Designing a minibinder for a DUF3438 family protein

The target is a DUF3438 family protein from Enterobacterales.

Target sequence: TLEAVPGVHPVSHHLPGRITTLYPSALLTVTPLAAWGAGGRTVVALKLTSTVSRKVVLDPRALQGNFVTATFQHRWLGPAGTPEDTTTLYLVTEGRPDKAFIAEPARRNATAVHKTGGSVRREVSRAD

Starting binder: GNGFFFEFKNGRHVLARISEKKLEEIKKEFGKNVIILLEIDGLYIFQVESDEDFERFKKFIKSQ

This is the structural model for those sequences.
């Protein structure tokens, strides 16, 4: 038989439950669904869900990170609460997916640094 | 197993490692009712257009 040896196995993606850096937008949320290893690569499935009551058009060039390839099920989201308010994004990464994604901002007590004339100023911001 | 089957709110998807020979059989059996979303190094993600074809596709892939 030509049955392929299974080269696809579930793996941990090590991604946060909400991802804000992959497709930065207030109009949608990104949530990891699952990941599978295949050779030295990983396939990651992600759910993109609309947060607004209008159609959202998705631009593949807005994706941030270092991926071998990316493909959308469809490049738009229907209004929140409708059957079409979600799409699936598949990414292929070399190695672990968390290393291909831009890290989520650290929760900070945190500071904006402003440099003026050789001195450093820190602004404290609220984080929660 | 040779693949994983999952269903989302707006789609029926299959991730599987598929030989060239099996891919030809899939195309012949299902035609345009199965869409390839991803193809890389023998790894495929298929979208299946109906529940009837999804159940048939799952059996087709498993039966080898």
């Amino acid at each position: 038989t030509l049955e392929a040896v299974p080269g696809v196995h579930p793996v941990s993606h090590h991604l946060p439950g909400r991802i804000t850096t992959l497709y930065p937008s207030a109009l949608l949320t990104v949530t990891p669904l699952a990941a599978w290893g295949a050779g030295g690569r990983t396939v990651v499935a992600l759910k993109l869900t609309s947060t607004v009551s209008r159609k959202v058009v998705l631009d593949p060039r807005a994706l941030q990170g270092n991926f071998v390839t990316a493909t959308f099920q469809h490049r738009w989201l229907g209004p929140a609460g409708t059957p079409e308010d979600t799409t699936t994004l598949y990414l292929v990464t070399e190695g672990r997916p968390d290393k291909a994604f831009i890290a989520e901002p650290a929760r900070r007590n945190a500071t904006a640094v402003h440099k003026t004339g050789g001195s450093v100023r820190r602004e404290v911001s609220r984080a929660d | 197993g040779n693949g994983f089957f999952f269903e989302f709110k707006n789609g029926r998807h299959v991730l599987a490692r598929i030989s060239e020979k099996k891919l030809e059989e899939i195309k012949k059996e299902f035609g345009k009712n199965v869409i390839i979303l991803l193809e890389i190094d023998g790894l495929y993600i298929f979208q299946v257009e109906s529940d009837e074809d999804f159940e048939r596709f799952k059996k087709f892939i498993k039966s080898q």

All structures and effects on binding described here come from computational prediction, not laboratory measurement.

1. With leucine in place of the binder's Phe8, tyrosine in place of Lys21 and threonine in place of Gln47, is predicted binding stronger or weaker? Much weaker, so the starting design stays. Leu8 still rests against the target's Leu33 and Thr88, position 21 stays off the interface, and Thr47 gives up a faint contact with target Gln73. Binder Leu37 also loses its backbone hydrogen bond to target Thr71. No single change can be blamed.

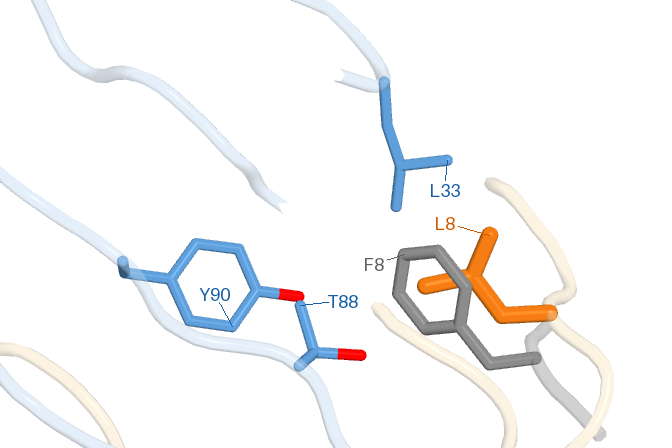
Leucine (orange) in place of binder Phe8 (gray), with target Leu33, Thr88 and Tyr90 (blue). Only one of the repeated predictions is pictured each time, with dashes for its possible hydrogen bonds; only those that persist from model to model count as bonds in the text.

2. Does arginine in place of the binder's His13 improve binding? No, the prediction is a large regression. Histidine lies against the target's Gln73 and Tyr90 and hydrogen-bonds to the tyrosine, whereas this candidate cannot be placed reliably. A long, charged side chain may be a poor substitute for a compact ring here.

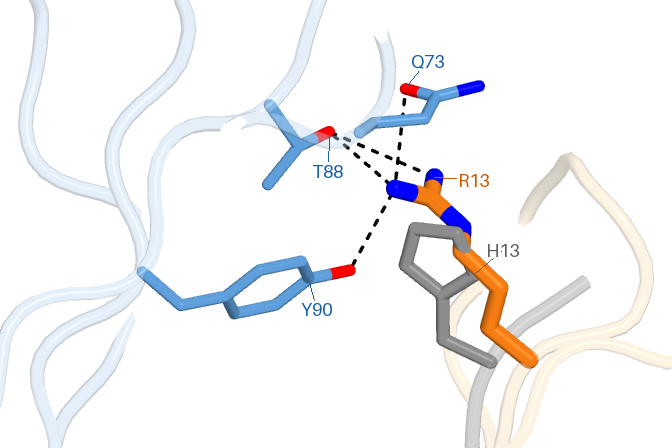
Arginine in place of binder His13, with target Gln73, Thr88 and Tyr90.

3. Does the binder hold on more tightly with alanine in place of its Phe8? Seemingly not; its modelled grip stays similar, and the change is not kept. Alanine only grazes the target's Thr88, but binder Phe6 picks up the contact with target Leu33, which may make up for the missing ring.

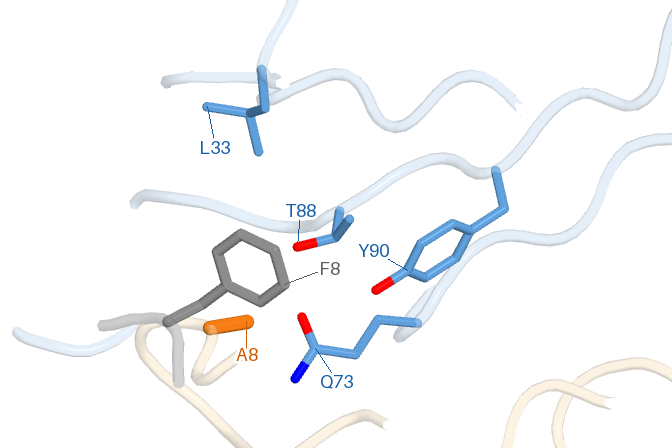
Alanine in place of binder Phe8, with target Leu33, Gln73, Thr88 and Tyr90.

4. Is binding stronger or weaker with glutamate in place of the binder's Asn2, leucine in place of Phe6 and aspartate in place of Phe8? Weaker, by prediction. All three positions loosen: Glu2 only brushes target Glu3 and Val8, Leu6 loses target Trp36, and Asp8 leaves target Leu33 and Thr88. Acids may be unwelcome near the target's acidic Glu3 and nonpolar Leu33, though the effects cannot be separated.

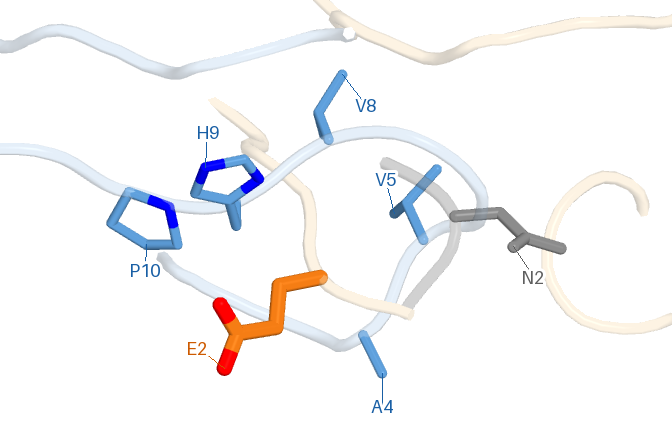
Glutamate in place of binder Asn2, the old binder overlaid on the new pose, with target Ala4, Val5, Val8, His9 and Pro10.

5. Is glutamate in place of the binder's Leu37 an improvement? No, computed binding is far worse. Leu37 hydrogen-bonds through its backbone to the target's Thr71, and with glutamate no dependable complex emerges. Glutamate has the same backbone atoms, so the side chain probably matters to how this strand settles against the target.

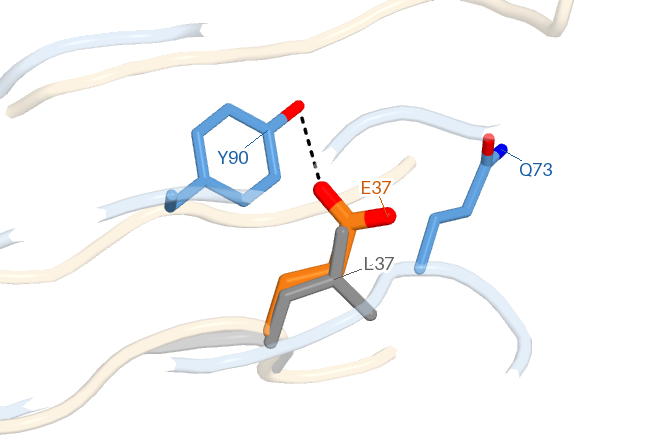
Glutamate in place of binder Leu37, with target Gln73 and Tyr90.

6. Does the grip tighten with lysine in place of the binder's Asn2 and leucines in place of Phe6 and Lys21? Seemingly not; it is predicted to loosen. Lys2 only skims target Glu3 and its neighbours, Leu6 keeps target Trp36 but loses Tyr90, and position 21 makes no lasting contact. Binder Leu15 and Leu43 also slip from target Val8 and Ala38, respectively, suggesting a general thinning of nonpolar contact.

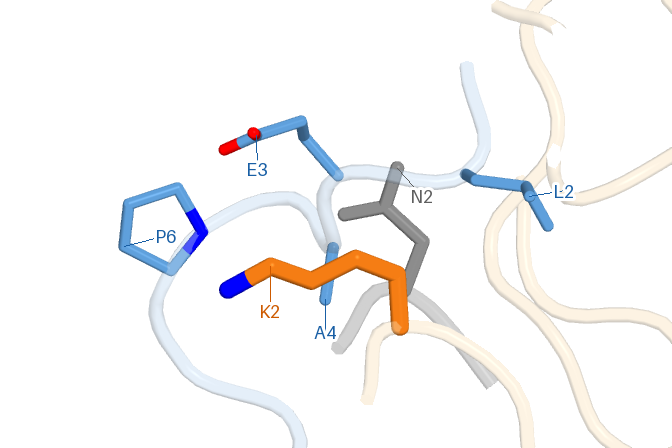
Lysine in place of binder Asn2, with target Leu2, Glu3, Ala4 and Pro6.

7. With only leucine in place of the binder's Phe6, is binding stronger or weaker? Stronger in the prediction, and this becomes the best design so far. Leucine meets the same target residues, Trp36 and Tyr90, while the binder shifts position. A smaller nonpolar side chain may seat better against these two rings. The losses in candidates 4 and 6 therefore seem to depend on their other changes.

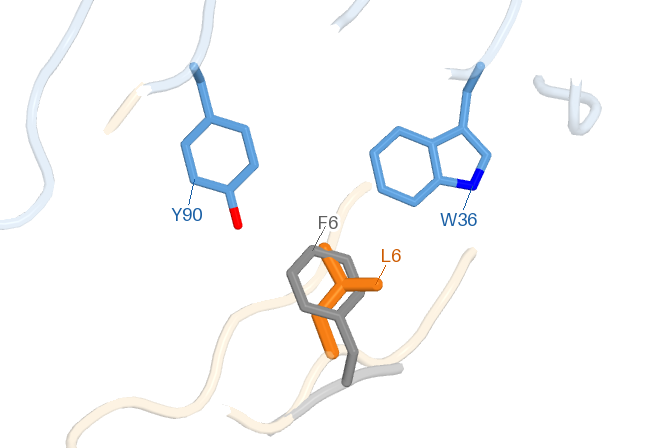
Leucine in place of binder Phe6, with target Trp36 and Tyr90.

8. Does glutamate in place of the binder's Gln47 improve binding? No; it is predicted to be neither better nor worse, and glutamine stays. Both side chains only just reach the target's Gln73, so the added charge appears to have little to act on.

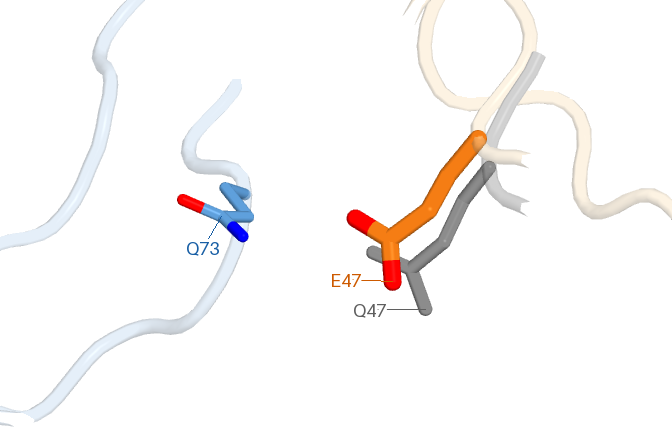
Glutamate in place of binder Gln47, with target Gln73.

9. Does the binder hold more tightly with isoleucine in place of its Gly1? Seemingly not; the computed grip loosens. Glycine's backbone hydrogen-bonds to the backbone of target Val8, while isoleucine finds no steady partner. A branched side chain may deny the chain's end the flexibility that bond needs.

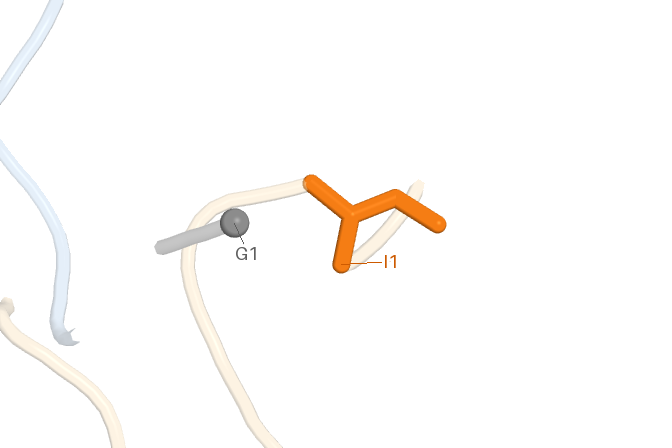
Isoleucine in place of binder Gly1, the old binder overlaid on the new pose, with no target residue near enough to draw.

10. Is binding stronger or weaker with phenylalanine in place of the binder's Leu6, isoleucine in place of Leu37 and phenylalanine in place of Ile45? Far weaker, as modelled. Binder Leu6 and Ile45 both lean on target Tyr90 beforehand, and afterwards the binder has no convincing placement. Two larger rings might crowd that tyrosine, but the change at position 37 could also be responsible.

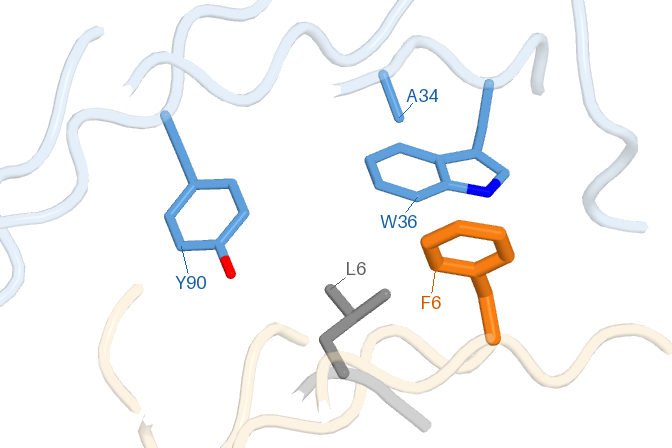
Phenylalanine in place of binder Leu6, overlaid on the earlier pose, with target Ala34, Trp36 and Tyr90.

11. Is tyrosine in place of the binder's Asn10 an improvement? No, a predicted regression. This loop asparagine hydrogen-bonds to the target's Gln73 and to the backbone of its Pro83 and Thr86. Tyrosine lies against Thr86, but only the bond from its own backbone to Gln73 survives. The binder shifts, and its Leu6 leaves target Tyr90. A small amide seems better suited to these polar partners.

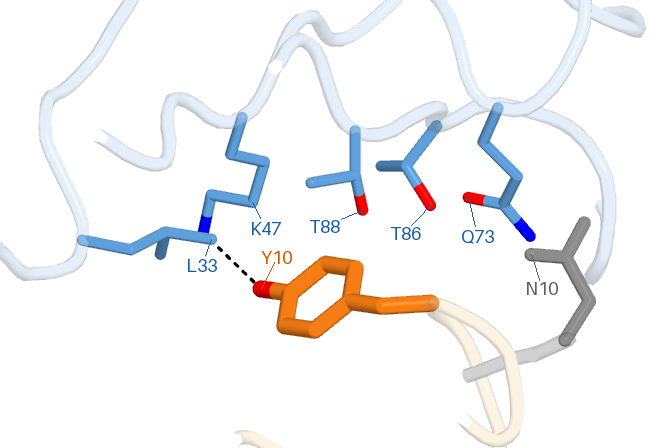
Tyrosine in place of binder Asn10, the old binder overlaid on the new pose, with target Gln73, Thr86 and Thr88.

12. Does the hold tighten with serine in place of the binder's Phe4, tyrosine in place of Ile40 and tryptophan in place of Ile45? Seemingly not; it is expected to loosen greatly. Phe4 covers the target's Val8, His9, Pro10 and Trp36, while the two isoleucines meet its Arg41 and Tyr90. The candidate has no trustworthy bound arrangement, perhaps from stripping one patch, overfilling the others, or both.

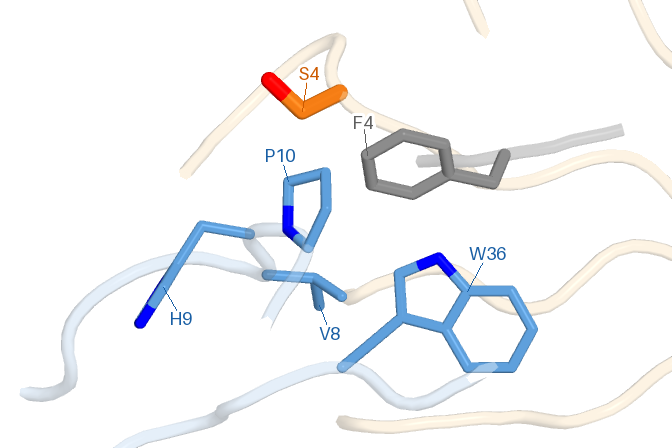
Serine in place of binder Phe4, overlaid on the earlier pose, with target Val8, His9, Pro10 and Trp36.

13. Does phenylalanine in place of the binder's Leu37 make binding stronger or weaker? Much weaker, by prediction. The ring gains contact with target Gln73, but the backbone bond to target Thr71 disappears. Binder Leu38 also leaves Thr71, and binder Lys9 and Asn10 let go of target Pro83. The extra bulk may lever these residues away.

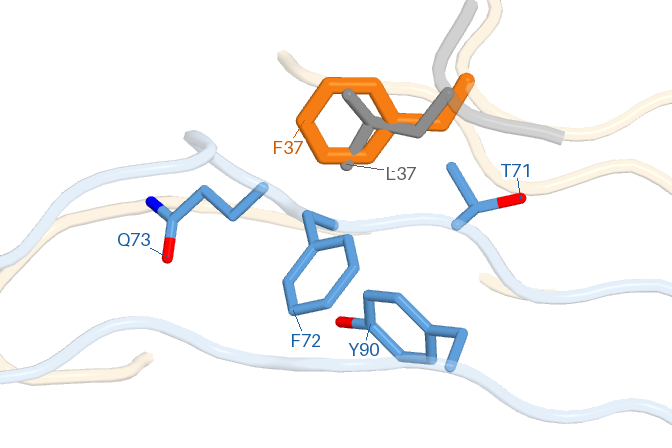
Phenylalanine in place of binder Leu37, with target Thr71, Phe72, Gln73 and Tyr90.

14. Does glutamate in place of the binder's Leu38 improve binding? No, the computed regression is large. Leucine sits against the target's Thr71 and Val92. Glutamate forms hydrogen bonds to target Thr69 and Thr71 but abandons Val92, and the shifted binder loses its Leu37 backbone bond. The new bonds apparently cannot repay those losses and the cost of drawing a charge out of water.

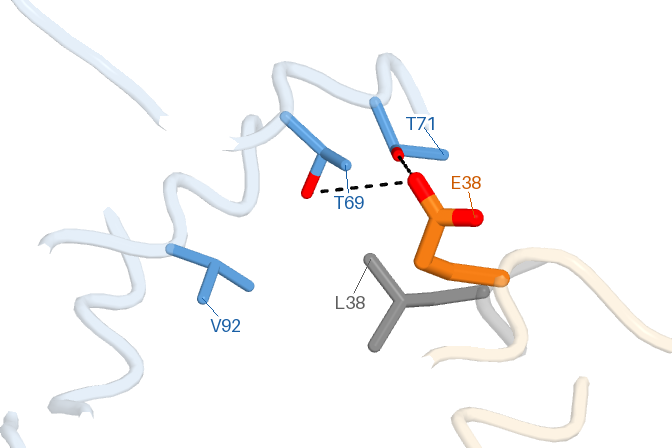
Glutamate in place of binder Leu38, with target Thr69, Thr71 and Val92.

15. Does the binder grip more tightly with glutamine in place of its Leu37? Seemingly not; the predicted grip loosens sharply. Glutamine merely brushes target Thr71, Phe72 and Gln73, the backbone bond is gone, and binder Leu38 again parts from Thr71. With charged, aromatic and neutral polar replacements all faring badly, the position probably needs both leucine's shape and its nonpolar character.

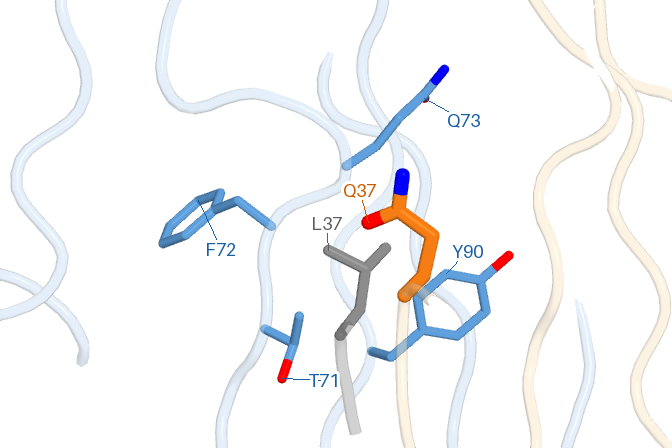
Glutamine in place of binder Leu37, with target Thr71, Phe72, Gln73 and Tyr90.

16. Is binding stronger or weaker with phenylalanine in place of the binder's His13, proline in place of Arg17 and glutamate in place of Gln47? Stronger, as modelled, and all three join Leu6 in the best design so far. Phe13 keeps a ring against target Gln73 and Tyr90 without histidine's hydrogen bond. Pro17 keeps target Val5 and trades contact with Pro6, including a hydrogen bond, for nonpolar contact with Val8. Glu47 now presses on target Gln73 and hydrogen-bonds to it. As the binder shifts, its Leu37 reaches target Tyr90, and its Asn10 exchanges bonds to target Pro83 and Thr86 for one to Thr88. Glu47 alone is neutral in candidate 8, so the gain likely needs at least one of the other changes.

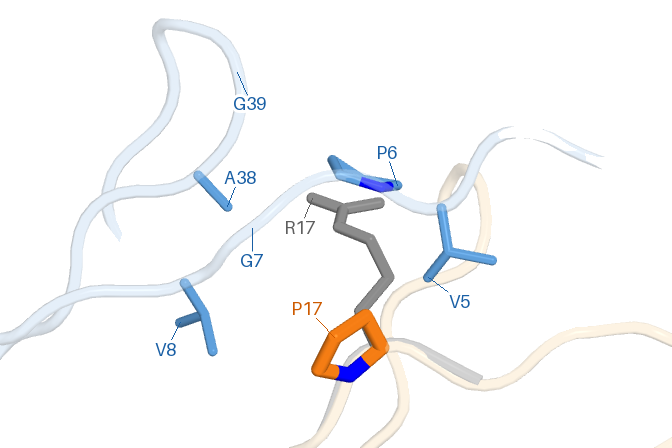
Proline in place of binder Arg17, with target Val5, Pro6, Gly7 and Val8.

17. Is serine in place of the binder's Phe13 an improvement? No, predicted binding is far worse. Serine hydrogen-bonds to target Tyr90 but loses the ring's broad contact with that residue and Gln73. Binder Asn10 switches partners, and binder Leu37 loses its bond to target Thr71. A ring thus seems to matter more at position 13 than a hydrogen bond does.

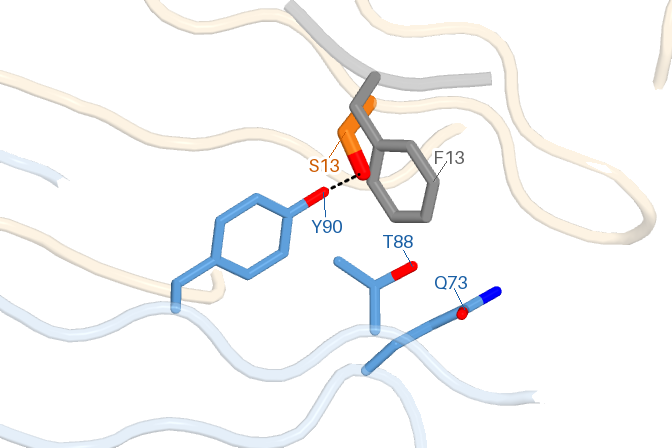
Serine in place of binder Phe13, with target Gln73, Thr88 and Tyr90.

18. Does the hold tighten with leucine in place of the binder's Phe8, this time alone? Seemingly not; the modelled hold loosens. Phenylalanine rests on target Leu33, which leucine hardly reaches. The binder moves, separating its Leu6 from target Trp36 and its Leu38 from target Val92. Since alanine is tolerated here in the starting design, size alone does not explain the result; the shift may be what costs.

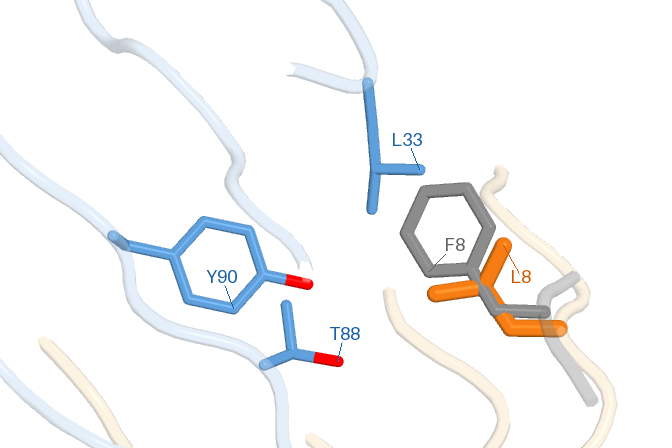
Leucine in place of binder Phe8, with target Leu33, Thr88 and Tyr90.

19. Is binding stronger or weaker with valine in place of the binder's Leu6, lysine in place of Glu20 and histidine in place of Leu43? Far weaker in the prediction, with no reliable complex. Valine may be too short for target Trp36 and Tyr90, and histidine too polar where leucine skims target Val8, Ala38 and Val43. Glu20 sits on a helix with no steady target contact, but the three effects remain entangled.

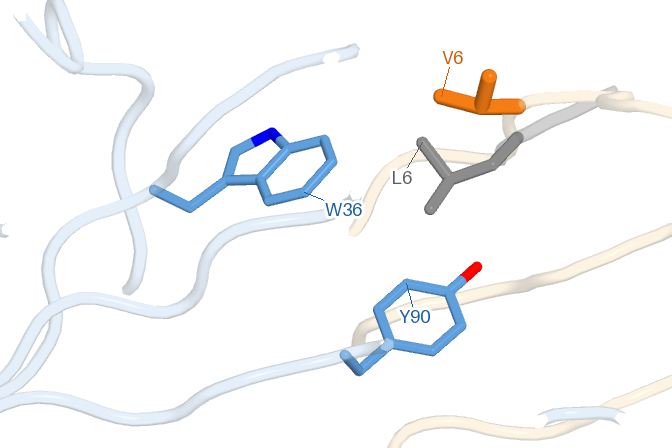
Valine in place of binder Leu6, overlaid on the earlier pose, with target Trp36 and Tyr90.

The best design overall is candidate 16, with leucine in place of the starting binder's Phe6, phenylalanine in place of His13, proline in place of Arg17 and glutamate in place of Gln47. It is predicted to bind far better than the start, through a confidently modelled interface.

Final binder: GNGFFLEFKNGRFVLAPISEKKLEEIKKEFGKNVIILLEIDGLYIFEVESDEDFERFKKFIKSQ

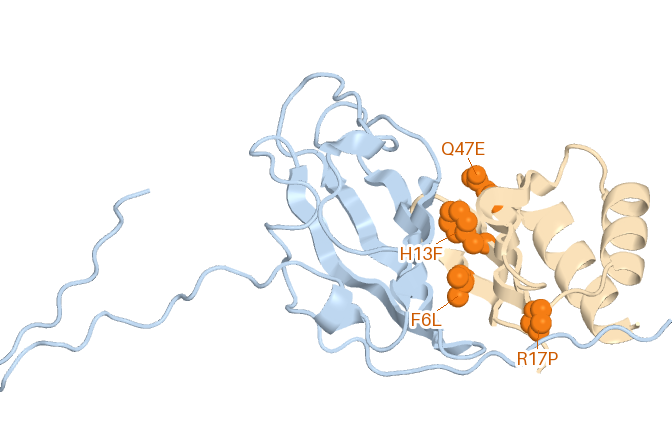
The final complex, with the target pale blue, the binder pale orange and the side chains that differ from the start as orange spheres.

The predictions favor a binder that covers the target's Val8, Trp36 and Tyr90 with nonpolar side chains of well-matched size. On the binder, that means leucine over phenylalanine at position 6 and a ring at position 13, rather than serine or arginine. Binder Phe4, Leu15, Pro17 and Ile45 complete this surface, though none is tested alone. They also favor leucines at binder positions 37 and 38, preserving the backbone bond to target Thr71 and the contact with target Val92.

Around this core, the favored binder keeps a flexible Gly1, Phe8 against target Leu33, and a small, polar Asn10 bonding to target Gln73 and Thr88. Its Asp41 forms a salt bridge with target Arg41 and its Glu47 bonds to target Gln73, although neither has a demonstrated benefit of its own. The predictions argue against polar or bulkier residues at binder position 37, an acid at 38, a large ring at 10 and leucine at 8, and against trading well-fitted nonpolar contact for a new hydrogen bond.